# Fitting a helical minibinder to a MoaD/ThiS family protein

How can a helical protein cover an exposed hydrophobic patch while also suiting the polar groups around it? That is the problem posed by this target, a bacterial MoaD/ThiS family protein. Its site offers aromatic and branched side chains on β-strands, bordered by charged residues and by loops whose backbone can form hydrogen bonds.

Target sequence: MNITLQAHGWVKTKIGSSAMEFVLPENSMLIDLLNQLAKTIPDNRLDDIWDKTTGRFLAPIFVIVEQKEVQDFSLRLEEGQTIALISPMAGG

Starting minibinder, 80 residues: SNIFAEGIRKLRRVLEDVKRNPGGDPEEYMRAFTSILLNFLQKVEEEEDEEDEEELERRAQAVLNEAWRIHQEMLAIMAQ

Co-folded model of the target and the binder:
């Protein structure tokens, strides 16, 4: 199953790219993608904002599947979907 | 035109719509919010080629910060 991840805001710097492609098992959930992303990024750079134990971000991040903002990461993914991570941050 | 001010104005309008009709359809409100946010980010991408990338990114980040504040307030109102 092929999934596209897009990044906007400061999270793009954490990931090191504005877009990535993932190949996941069938019936994978959004949380599985995010855990795989954390493993893929060198030097565990995502670990300060992603808690794999609780399956939650430790910073404000919009998580959008296609055109819909998602708060429940147990959502099952579908072939060819695009996931957007959009990170606000406080202050200017 | 100033895409940053326009993005903020549109996001704030969704919040005002929620305040006027808190019993409205939450899915419709959130879809409108998300559509505005994604369209804004596309417009920012279209401008990257011509401007100071650092300044553009800073201004975009300010809009994203306001979007988060609006999002949280919308959720709080709709949870009432």
């Amino acid at each position: 199953m092929n999934i596209t991840l897009q990044a906007h805001g400061w999270v793009k710097t954490k990931i090191g790219s504005s877009a990535m492609e993932f190949v996941l098992p069938e019936n994978s959930m959004l949380i599985d993608l995010l855990n795989q992303l954390a493993k893929t990024i060198p030097d565990n750079r995502l670990d300060d904002i992603w808690d794999k134990t609780t399956g939650r971000f430790l910073a404000p991040i919009f998580v959008i599947v296609e055109q819909k903002e998602v708060q429940d990461f147990s959502l099952r993914l579908e072939e060819g979907q695009t996931i957007a991570l959009i990170s606000p941050m406080a202050g200017g | 035109s100033n895409i940053f001010a326009e993005g903020i104005r549109k996001l704030r309008r969704v919040l005002e719509d929620v305040k006027r009709n808190p019993g409205g359809d939450p899915e419709e409100y959130m879809r409108a919010f998300t559509s505005i946010l994604l369209n804004f980010l596309q417009k920012v991408e279209e401008e990257e080629d011509e401007e100071d990338e650092e300044e553009l990114e800073r201004r975009a980040q300010a809009v994203l910060n306001e979007a988060w504040r609006i999002h949280q307030e919308m959720l709080a109102i709709m949870a009432q």

The binder meets the site with helices 2 and 3. Each trial mutates the working design, meaning the best one so far. All structures and outcomes here are computed rather than measured, so read every effect on binding as a prediction.

## Trial 1: E57D

What happens when the binder's Glu57, on helix 3, is shortened to aspartate?

Prediction: The mutation is about neutral, and the working design stays as it is. Glu57 only grazes the target's Gly9 and Lys12, and aspartate still grazes Lys12. With the charge preserved and the contact so light, there is probably little to lose.

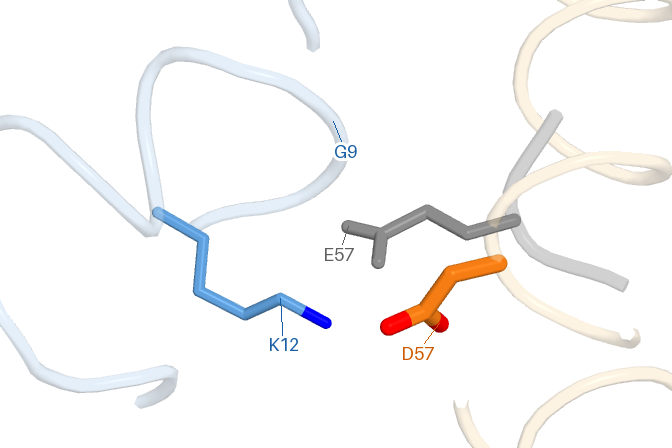
E57D beside the target's Gly9 and Lys12, with the old side chain gray, the new one orange and target residues blue. Throughout, dashed lines are the polar contacts of just the one model drawn; some don't hold up in repeat predictions, and the text doesn't count them.

## Trial 2: E54G

How does glycine fare in place of the binder's Glu54, also on helix 3?

Prediction: Predicted affinity falls, so Glu54 stays. Neither residue makes lasting contact with the target, but the binder's Asn65 stops packing against the target's Met89. Glycine favors helices poorly and may loosen helix 3, an indirect effect that the contacts alone cannot establish.

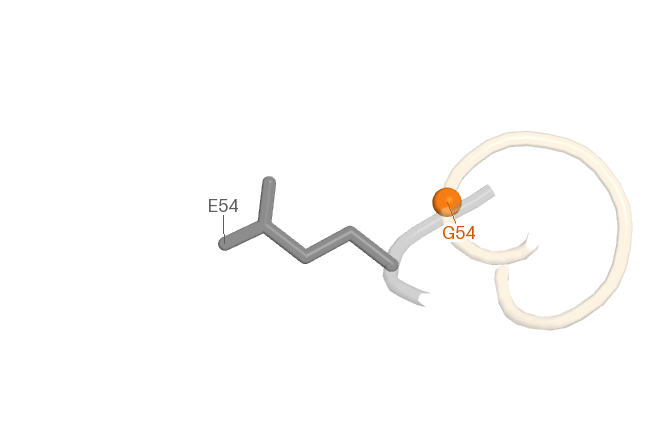
E54G, with no target residue near enough to be drawn.

## Trial 3: L37H

What follows when histidine replaces the binder's Leu37 on helix 2?

Prediction: This is a large predicted loss, and leucine is retained. Both side chains lie against the target's Phe62 and Ile86, but a polar ring probably suits these hydrophobic partners poorly. The binder's Ala67 also loses contact with the target's Phe62, as does the binder's Trp68 with the target's Ile61.

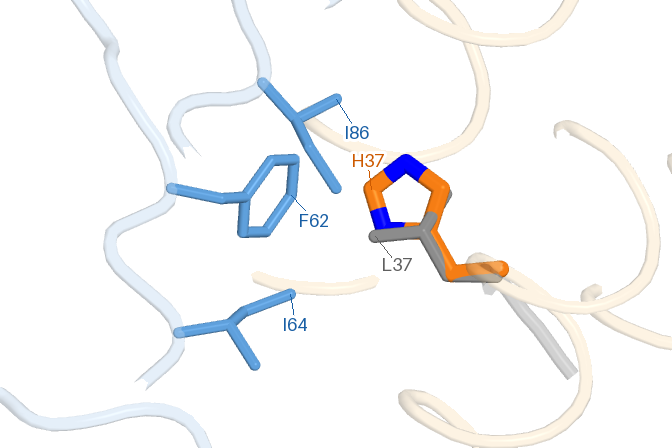
L37H with the target's Phe62, Ile64 and Ile86.

## Trial 4: F33I

What is the effect of exchanging the binder's Phe33, on helix 2, for isoleucine?

Prediction: The variant is predicted to bind more weakly and is dropped. Phe33 rests against the target's Phe62, whereas isoleucine finds no consistent partner, and the binder's Leu37 loses contact with the target's Ile86. Both side chains are hydrophobic, so the ring's reach or shape seems to matter.

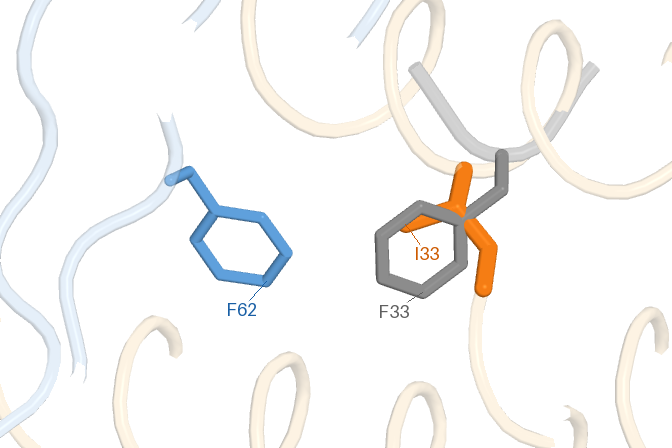
F33I with the target's Phe62.

## Trial 5: T34I

How does the design respond to isoleucine in place of the binder's Thr34 on helix 2?

Prediction: Predicted affinity rises, and T34I enters the working design. Threonine contacts the target's Ile64, while isoleucine keeps that contact and also reaches the target's Glu69. Its extra nonpolar surface plausibly covers the site better, even though the binder's Trp68 loses contact with the target's Ile61.

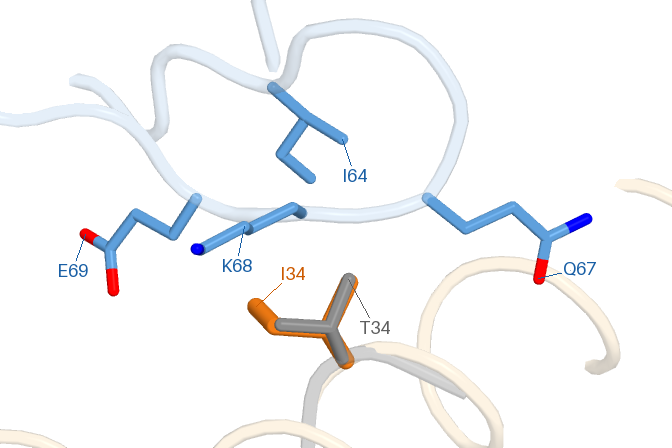
T34I with the target's Ile64, Gln67, Lys68 and Glu69.

## Trial 6: L64S and A67G

What if the binder's Leu64 becomes serine and its Ala67 becomes glycine, both on helix 3?

Prediction: The pair scores far below the working design and is discarded. Leu64 nestles against the target's Ile86 and Pro88, whereas serine only skims these and the nearby Gly9 and Ser87. Binder position 67 just brushes the target's Phe62 either way.

Contacts shift elsewhere too, including a new hydrogen bond from the binder's Glu45 to the target's His8. Lost hydrophobic packing and a less stable helix are both plausible causes, and the two mutations cannot be separated.

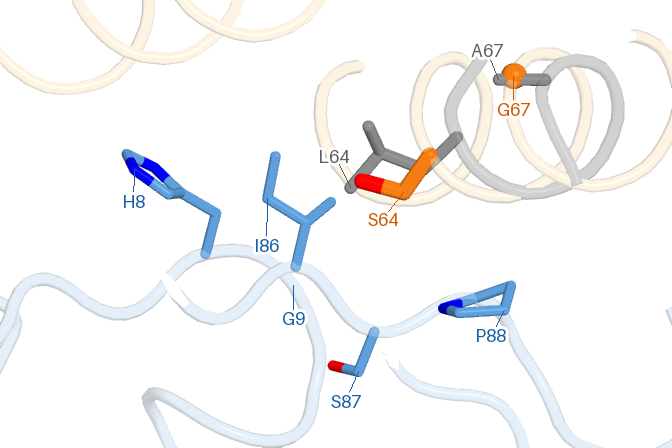
L64S and A67G with the target's His8, Gly9, Ile86, Ser87 and Pro88.

## Trial 7: I8T and I34T

What comes of placing threonine at both the binder's Ile8, on helix 1, and its Ile34?

Prediction: Together they are predicted to be deleterious, and neither is kept. Position 8 has no lasting target contact before or after. Position 34 still meets the target's Ile64 but gives up Glu69. Undoing trial 5 could account for the loss, though I8T may also affect the binder's fold.

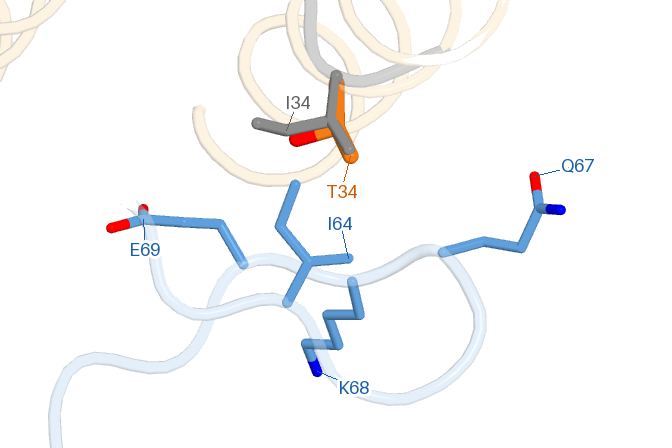
I34T with the target's Ile64, Gln67, Lys68 and Glu69.

## Trial 8: L38S

How does serine compare with the binder's Leu38 on helix 2?

Prediction: Predicted affinity falls sharply, so leucine stays. Leu38 fits against the target's Ile64 and Gln67, and serine trades this packing for a hydrogen bond to Gln67. Such a bond must compete with water and apparently cannot repay the lost hydrophobic contact.

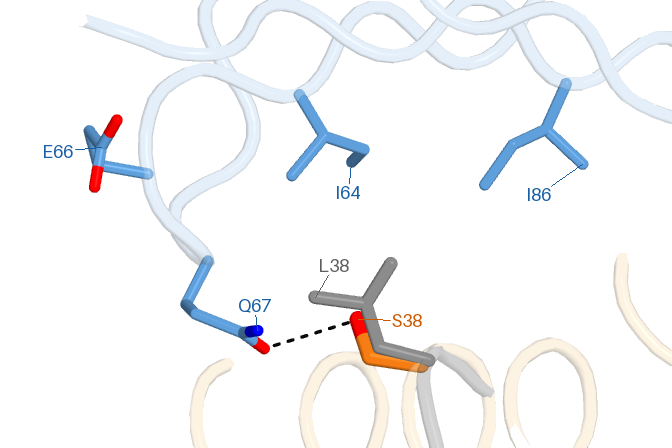
L38S with the target's Ile64, Glu66, Gln67 and Ile86.

## Trial 9: I34Y

What does tyrosine do in place of the binder's Ile34?

Prediction: It is predicted to bind far more weakly, and Ile34 remains. Tyrosine keeps the contacts with the target's Ile64 and Glu69, reaches its Phe62 and hydrogen-bonds to Glu69. The binder's Glu48 also gains a salt bridge to the target's Lys12. These added contacts do not explain the loss, though the bulky ring may strain the fit.

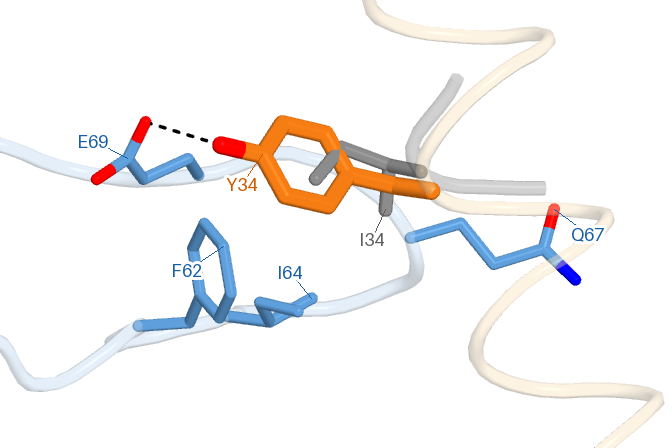
I34Y with the target's Phe62, Ile64, Gln67 and Glu69.

## Trial 10: H71V

What results when valine replaces the binder's His71 on helix 3?

Prediction: A large predicted loss leaves histidine in place. His71 lies against the target's Phe62 and hydrogen-bonds to its Glu69, while valine preserves only the Phe62 contact. Histidine seems suited to this boundary because it serves both an aromatic and an acidic neighbor.

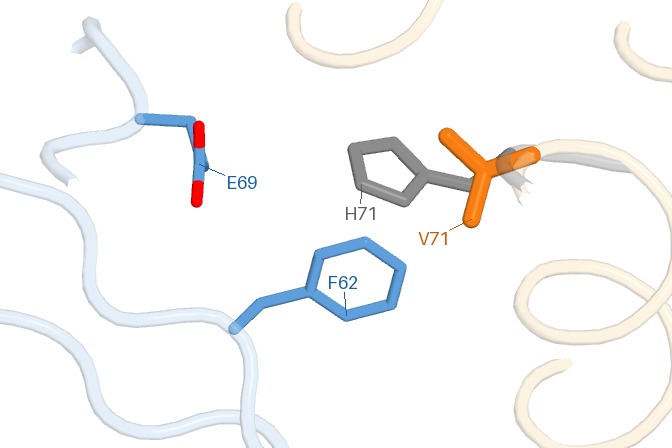
H71V with the target's Phe62 and Glu69.

## Trial 11: R31Q

How does the design fare when the binder's Arg31, on helix 2, becomes glutamine?

Prediction: It scores about level with the working design and is not adopted. Arginine has no consistent target partner, whereas glutamine hydrogen-bonds to the backbone of the target's Gln67. That bond may simply replace comparable ones with water.

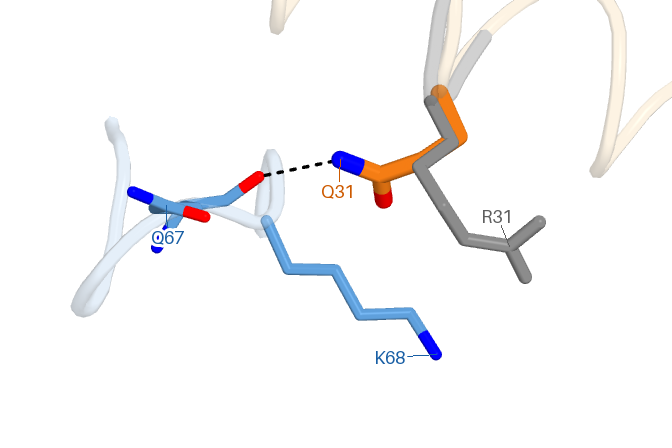
R31Q with the target's Gln67 and Lys68.

## Trial 12: L38Y and Q61P

What happens with tyrosine at the binder's Leu38 and proline at its Gln61, on helix 3?

Prediction: The combination is predicted to be strongly deleterious and is set aside. Tyrosine keeps leucine's contact with the target's Gln67 but not with its Ile64. Gln61 hydrogen-bonds to the target's backbone at Trp10, Ser87 and Pro88, whereas proline makes no lasting contact and may distort the helix. Either mutation, or both, could be responsible.

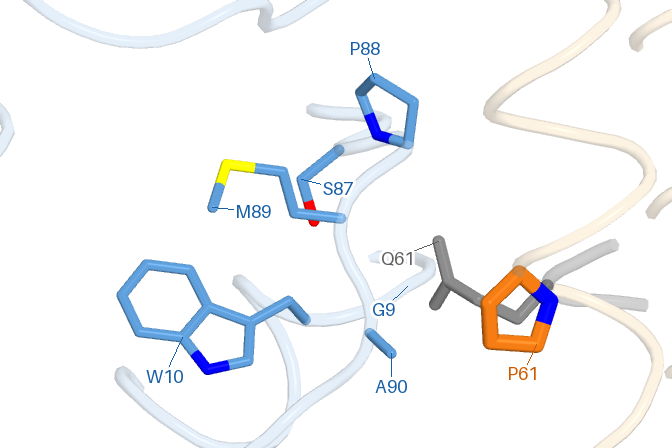
Q61P with the target's Gly9, Trp10, Ser87, Pro88, Met89 and Ala90.

## Trial 13: L38G

What is the effect of glycine at the binder's Leu38?

Prediction: The variant scores far below the working design, which keeps leucine. Packing against the target's Ile64 and Gln67 disappears, with nothing in its place. Serine, tyrosine and glycine all lose the target's Ile64, suggesting that covering it is central to leucine's role.

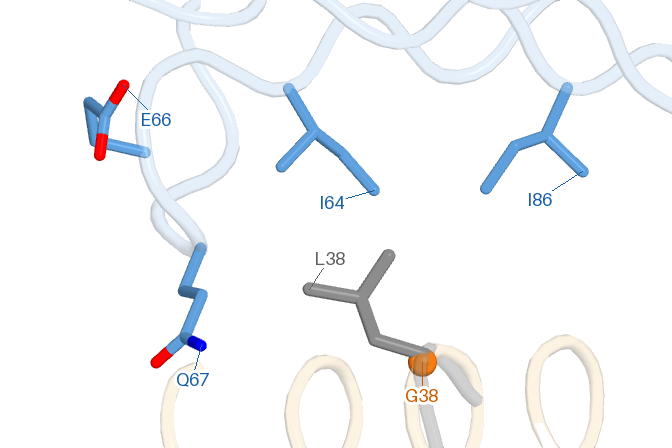
L38G with the target's Ile64, Glu66, Gln67 and Ile86.

## Trial 14: I34T and L64I

What if the binder's Ile34 returns to threonine while its Leu64 becomes isoleucine?

Prediction: This variant is predicted to bind more tightly and becomes the working design. Thr34 keeps the target's Ile64 but lets go of Glu69. At binder position 64, isoleucine retains the target's Ile86 and Pro88 and adds His8. The binder's Gln61 gains packing against the target's Gly9 and Met89 while losing its bond to the Pro88 backbone, and the binder's Trp68 regains the target's Ile61.

Because I34T restores the starting residue, comparison with the start isolates L64I as the source of the predicted gain. Branching closer to the backbone may fit this spot better.

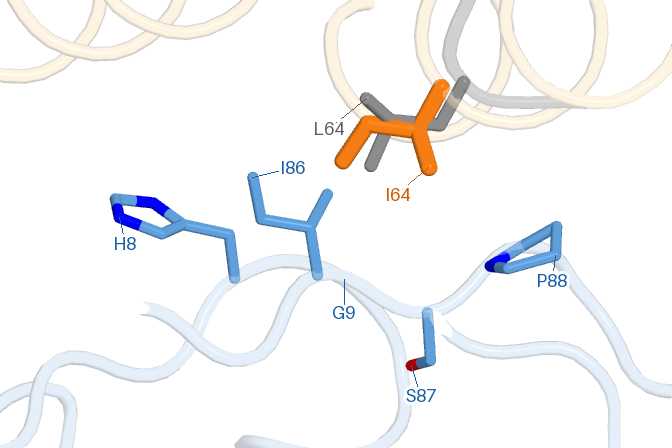
L64I with the target's His8, Gly9, Ile86, Ser87 and Pro88.

## Trial 15: R31Q and K43R

What follows from changing the binder's Arg31 to glutamine and its Lys43 to arginine, both on helix 2?

Prediction: Predicted affinity is essentially unchanged, and neither mutation is carried forward. Gln31 again adds a hydrogen bond to the backbone of the target's Gln67, with no evident benefit. Position 43 stays positively charged and without a regular target partner.

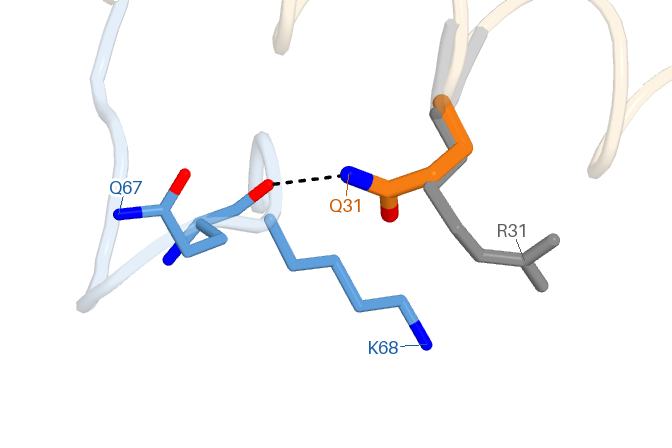
R31Q with the target's Gln67 and Lys68.

## Trial 16: N21D

How does aspartate compare with Asn21, in a binder loop?

Prediction: The mutation is predicted to be neutral, and Asn21 stays. Neither residue engages the target consistently, which probably explains why the added charge matters little.

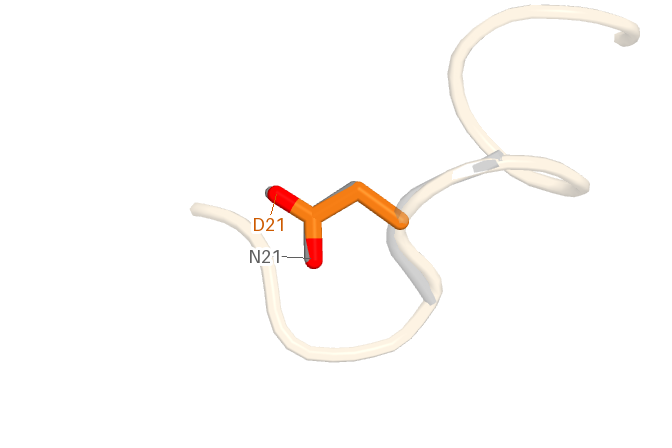
N21D, with no target residue near enough to be drawn.

## The final design

The best design overall comes from trial 14. It differs from the start only by L64I, yet is predicted to bind far more tightly. Its interface is modeled with confidence and includes salt bridges from the binder's Glu27 and Glu57 to the target's Lys68 and Lys12, respectively.

Final sequence: SNIFAEGIRKLRRVLEDVKRNPGGDPEEYMRAFTSILLNFLQKVEEEEDEEDEEELERRAQAVINEAWRIHQEMLAIMAQ

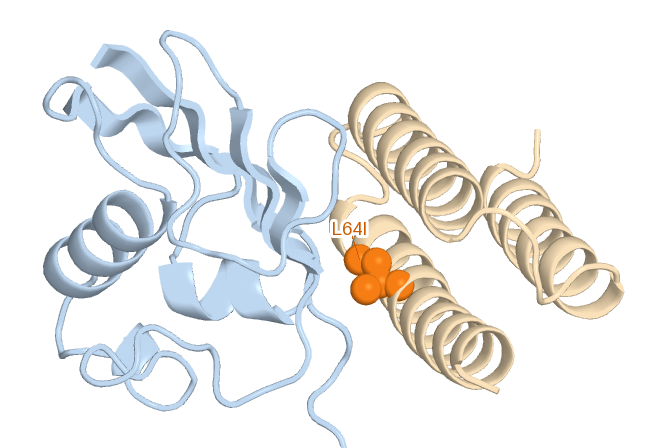
The final complex, with the target pale blue, the binder pale orange and the side chain changed by L64I as orange spheres.

## What this target wants from a binder

The predictions favor closely fitted hydrophobic side chains over the target's Phe62, Ile64, Ile86 and Pro88. On the binder, that means an aromatic ring at 33, leucines at 37 and 38, and isoleucine at 64. Position 34 accepts threonine or isoleucine but not tyrosine. Isoleucine is favored there alongside the binder's Leu64, but is untested together with L64I.

Around this core, the predictions favor the binder's His71 for pairing ring contact with a hydrogen bond. The binder's Gln61 and Asn65 bond to the target's backbone and its Trp68 packs broadly, although none of these is tested alone. The substitutions tried at binder positions 21, 31, 43 and 57 make little predicted difference.

The predictions argue against small or polar replacements in the core, and every variant that puts glycine or proline into a helix is a predicted loss. An added hydrogen bond is no assurance of a predicted gain, especially when it costs hydrophobic packing.